Designing a minibinder against a STAS/SEC14 domain-containing protein

The target is a STAS/SEC14 domain-containing protein from Actinomycetes.

Target sequence: MLTTDAIAGTNIVTAAYSGSIGTEEMEHLRSTVQQVIDREGSVRLLTEFGDIEPGRIEPKAWIEDLRMTGILGDIEKMAVVAGAAWLQKWTELAGGLIPGEVETFDAGQRDEARDWLRS

Starting binder: GKSVYERLREAVRRDRAEARRIVIDLARNGTDEELEQILAFVRDNPEQPPYLLKGSFLVYARVLRAASQ

Computed backbone of the complex, before any changes:
């Protein structure tokens, strides 16, 4: 499941990933992020990663996720909320590719992540 | 002309920066069929994803799971 929300009055989009990921869920996230970028000039992301099941990700959801690499330059700030092992792997491989500020938060620190994104 | 798959295969042998540029350009401008060829290339060449797919969250998670299983 991928849940997307946009926080009214801000350029913040939240995305929470867990379990299986569908194509329509990924399309909704990418569309939401693009709409915020088009309107505001940049986006701030709160990304929460639970237990993702890669074998239960729909084929076209992979395509939508790959398209997200085209917008990395428009990310102003990104908060990543996940377990420690996942954060280590993510930071090693993705953190250096996102221009702007990236900050990591342990599972259960979503409120701290949101406060940091507003600052 | 050459398919996306063949362009990536040749680029990774000669100019890895070009391979990365192909991926970024297609992420912005490519068709679903072209992006499917990127995914097919990554599937067939599991040693290439770290420099090609930086910034793709789900594709990256798949590579990590495959390497750890």

All structures and outcomes here are computed predictions, not measurements, and real binding may differ.

1. What happens when the binder changes G to L at position 30, L to F at 35 and L to V at 53? Result: The variant scores far below the start, which remains the running best. No reliable pose emerges. Binder G30 had hydrogen-bonded through its backbone to target R67, while L35 lay against target I63, L66 and R67. Larger residues may strain the loop or crowd this patch.

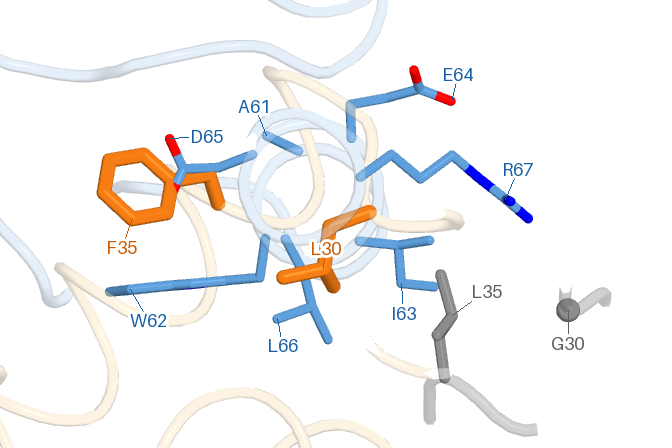
L to F at 35 and G to L at 30, overlaid on the earlier pose near target I63, L66 and R67, with old side chains gray, new ones orange and target residues blue. These views use one predicted model apiece and draw its polar contacts as dashes; the description keeps to bonds found in a majority of the models.

2. What about E to W at position 36, K to R at 54 and L to I at 58? Result: These substitutions are expected to hurt. Binder W36 adds target P59 to its I63 contact, and R54 keeps target L97. I58 gains target M26 but loses I21 and W62, so its branching may fit this hydrophobic pocket less well.

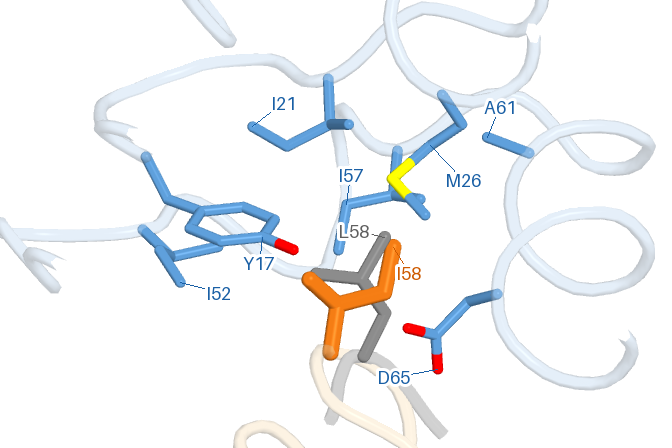
L to I at 58, among target Y17, I21, M26 and I57.

3. How do R to T at position 28 and D to F at 32 fare? Result: They are predicted to be strongly deleterious. The binder cannot be placed with confidence. Its R28 had hydrogen-bonded to the backbone of target G70, and D32 had formed a salt bridge with target R67. Threonine probably lacks the reach, and phenylalanine lacks the charge.

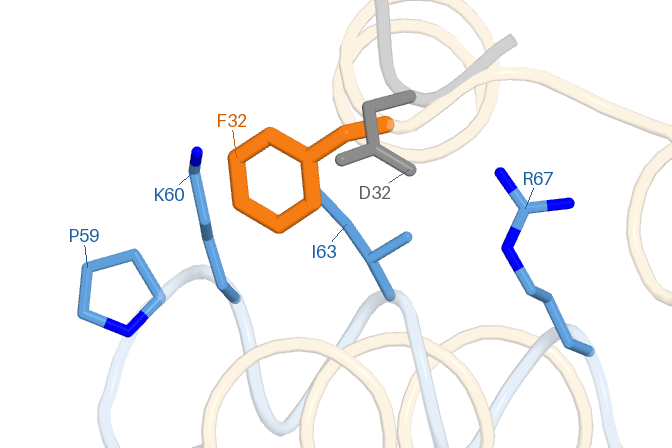
D to F at 32, overlaid on the earlier pose near target I63 and R67.

4. What follows from L to V at position 39 and S to V at 56? Result: The pair scores below the running best. Its pose is uncertain. Valine may be too short to replace binder L39 against target W62 and L66, and it cannot reproduce the side-chain hydrogen bond from S56 to target D65.

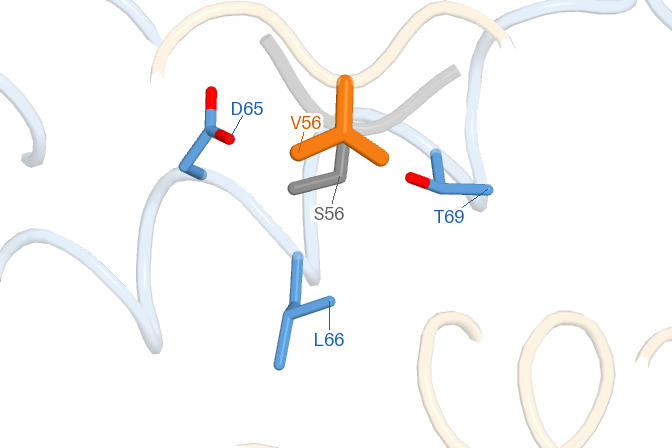
S to V at 56, beside target D65, L66 and T69.

5. What do I to A at position 38 and K to E at 54 do? Result: They are predicted to destabilize the complex greatly. No dependable pose remains. Alanine removes most of the side chain that met target L66, while glutamate may put charge where lysine's hydrocarbon stem could cover target L97.

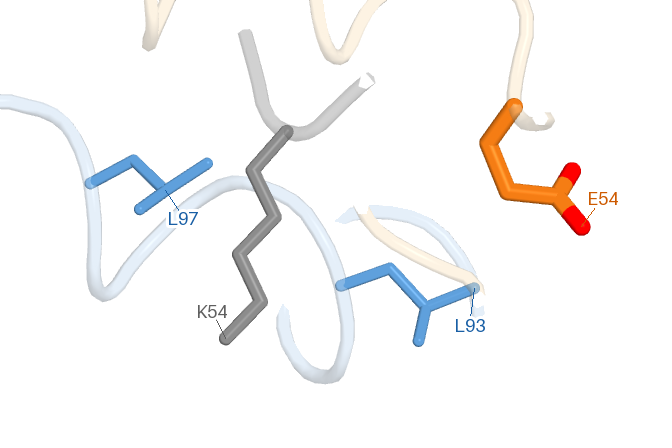
K to E at 54, overlaid on the earlier pose near target L93 and L97.

6. How does the binder respond to L to V at position 53 and K to P at 54? Result: The pair is predicted to be beneficial and gives the new running best. Binder V53 settles against target L66, which leucine only grazed. P54 keeps target L97 and adds T69 and L72. Proline may stiffen the loop in a shape that suits this largely nonpolar surface, though either substitution could be responsible.

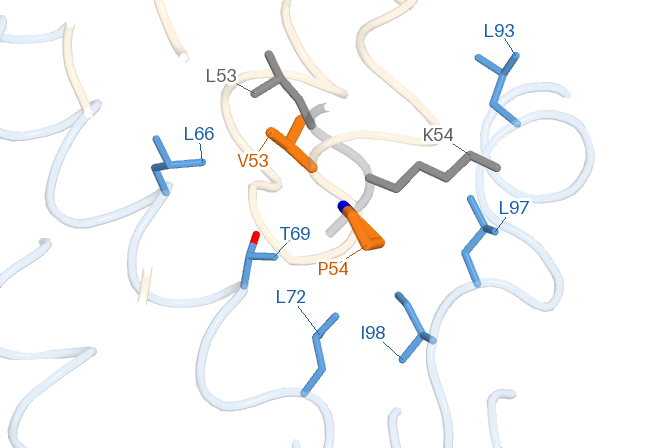
K to P at 54 and L to V at 53, with target L66, T69, L72 and L97.

7. What about V to F at position 23, L to Y at 35 and L to V at 64? Result: This set is expected to hurt badly. The model finds no convincing pose. The aromatic rings may crowd the area around target L66, while valine may fall short of target W86, K89, W90 and L93, which binder L64 had reached.

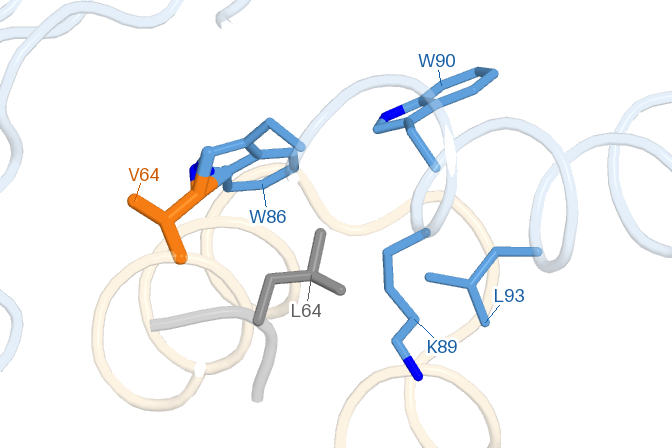
L to V at 64, near target W86, K89, W90 and L93.

8. What comes of E to D at position 36, V to Y at 53 and A to R at 61? Result: The combination is predicted to be neutral and is not kept. The pose shifts: binder Y53 meets target M68 and T69 instead of L66, R61 trades target I52 for W62, and D36 nearly loses target I63. Binder F57 also changes partners, so gains and losses may cancel.

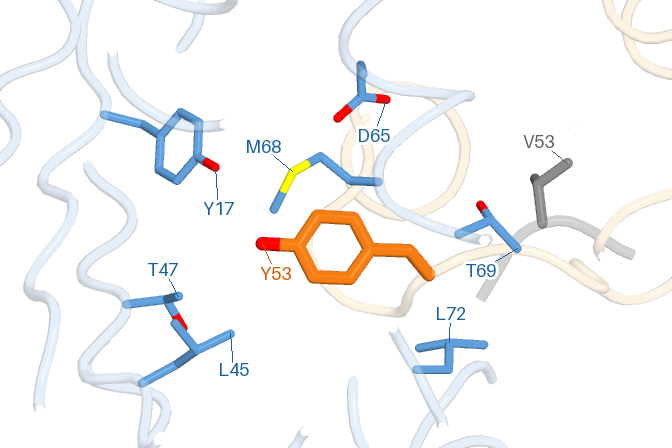
V to Y at 53 near target M68 and T69, with the old binder overlaid on the new pose.

9. How do V to F at position 42, P to A at 50, G to A at 55 and Y to F at 60 fare? Result: They score far below the running best. Binder A55 loses glycine's backbone hydrogen bond to target T69, A50 loosens against target L93, and F42 only brushes target L66. F60 moves from target W90 and A94 to W62 and D65, suggesting a disruptive rearrangement.

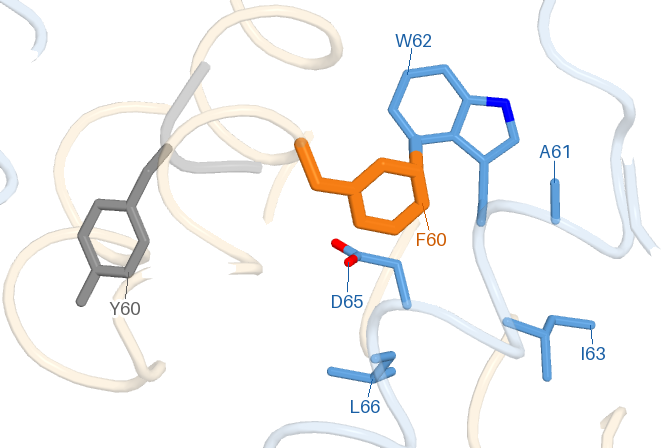
Y to F at 60 near target W62 and D65, with the old binder overlaid on the new pose.

10. What happens with I to M at position 38, F to N at 57, L to H at 58 and A to I at 61? Result: A large destabilization is predicted, with no trustworthy pose. Binder F57 had nestled against target T47, F49, M78 and W90, and L58 against a pocket including target Y17, I21 and W62. Polar replacements probably suit these greasy surfaces poorly, though the other substitutions may contribute.

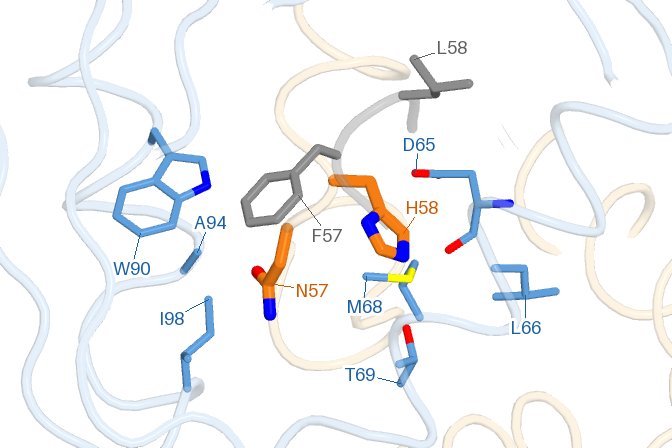
L to H at 58 and F to N at 57, overlaid on the earlier pose near target D65, M68 and W90.

11. What about G to P at position 55, Y to P at 60, R to G at 62 and R to Y at 65? Result: Together they are predicted to be deleterious. Binder P55 takes over target L72 and L97 from its neighbor but cannot donate a backbone hydrogen bond to target T69. G62 gives up most of arginine's packing, and Y65 loses the salt bridge to target D51 and hydrogen bond to target I52. New packing by binder P60 apparently cannot compensate.

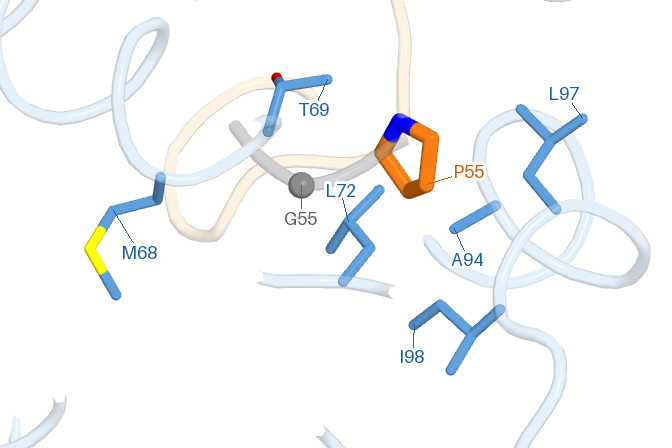
G to P at 55, among target T69, L72, A94 and L97.

12. What do Y to F at position 60 and A to L at 66 do? Result: The variant scores about level with the running best, which stays. Binder F60 keeps target W90 and exchanges A94 for W86 and L93, plausibly an even trade. Binder L66 makes no lasting contact.

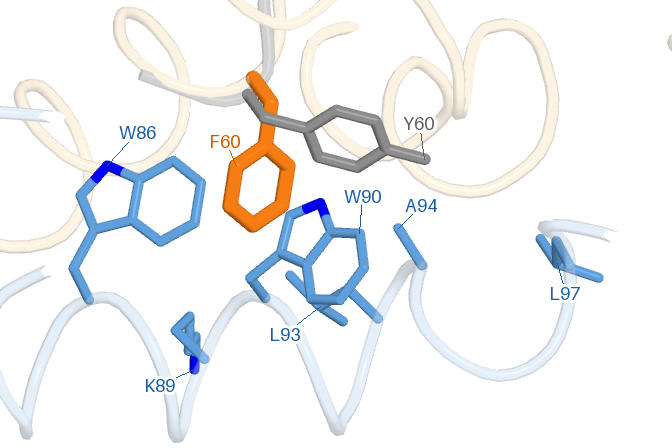
Y to F at 60, beside target W86, W90 and L93.

13. What follows from Y to F at position 60, V to Y at 63 and A to R at 67? Result: The set is expected to help and is carried forward. Binder F60 lies against target W86, K89 and W90, and Y63 rests on target L93, which valine hardly reached. Binder R67 has no steady partner, while R28 gains a salt bridge to target D74. Given round 12, the larger side chain at 63 is a plausible contributor, but it is not tested alone.

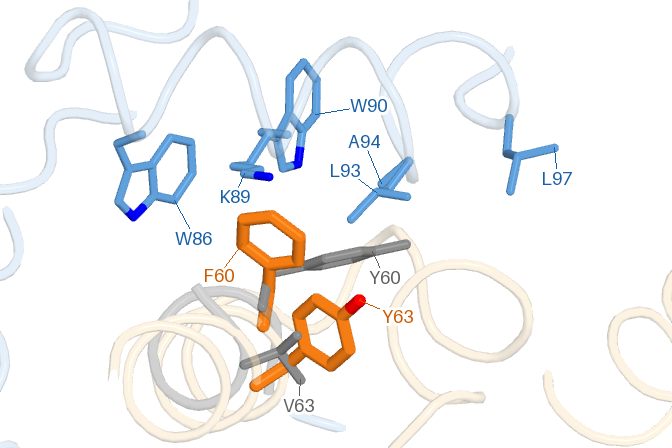
Y to F at 60 and V to Y at 63, with target W86, K89, W90 and L93.

14. How do V to S at position 59, R to Y at 65 and A to L at 66 fare? Result: They score far below the running best. Binder S59 keeps a backbone hydrogen bond to target D65 but leaves target W62. Y65 loses the bond to target I52, and binder L66 again finds no partner. The salt bridge to target D74 also disappears, so several losses may add up.

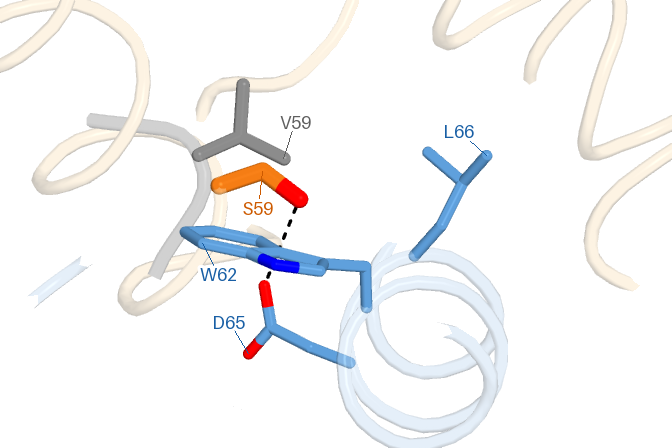
V to S at 59, near target W62, D65 and L66.

15. What about Q to R at position 48 and R to Y at 65? Result: The pair is predicted to destabilize the complex. Position 48 has no steady contact before or after. Binder Y65 still touches target P54 but again loses the bond to target I52, and R28 loses its salt bridge. Arginine's long, hydrogen-bonding side chain seems better suited to position 65.

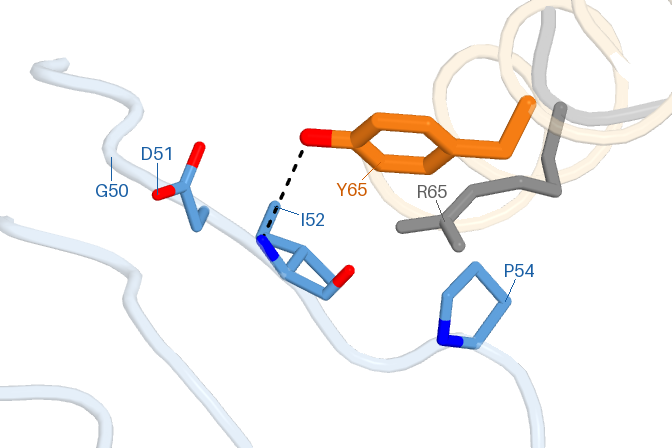
R to Y at 65, beside target D51, I52 and P54.

16. What comes of K to P at position 2, D to E at 25, P to A at 49 and V to S at 59? Result: The variant scores above the running best and replaces it. The first three positions make no steady target contact, S59 only skims target W62 and D65, and binder S56 rearranges its hydrogen bonds. These contacts do not explain the gain, but serine at 59 now seems unlikely to be the sole cause of round 14's drop.

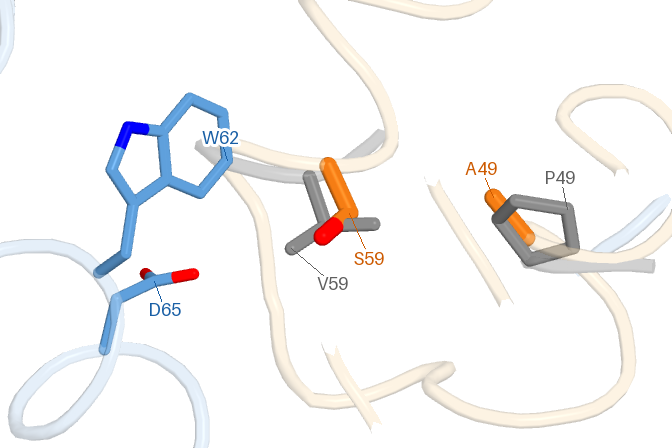
V to S at 59 and P to A at 49, with target W62 and D65.

The overall best comes from round 16 and scores far above the start. It carries V53 and P54 from round 6, F60, Y63 and R67 from round 13, and P2, E25, A49 and S59 from round 16.

Final binder: GPSVYERLREAVRRDRAEARRIVIELARNGTDEELEQILAFVRDNPEQAPYLVPGSFLSFARYLRARSQ

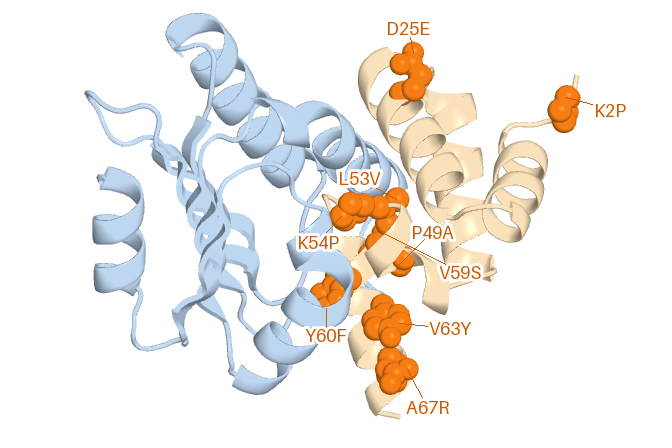
The final complex, with the target pale blue, the binder pale orange and side chains that differ from the start as orange spheres.

What does this target want from a binder? The predictions favor a hydrophobic center, with binder F57 against target F49, M78 and W90, and L58 against target Y17, I57 and W62. Aliphatic side chains at binder positions 35, 38, 39 and 53 cover target L66 and its neighbors, while aromatics at 60 and 63 meet the helix bearing target W86 and L93. In the binder's loop, P54 covers target L97, and G55 and S56 hydrogen-bond to target T69, with S56 also reaching target D65.

Around this center, the predictions favor complementary charges: binder D32 with target R67, R28 with target D74, and R65 with target D51. They disfavor designs with aromatics at 35 or 65, smaller side chains at 38 or 39, polar residues at 57 and 58, replacements for G55, or uncharged residues at 28 and 32. Because every round combines substitutions, these preferences at single positions remain inferences.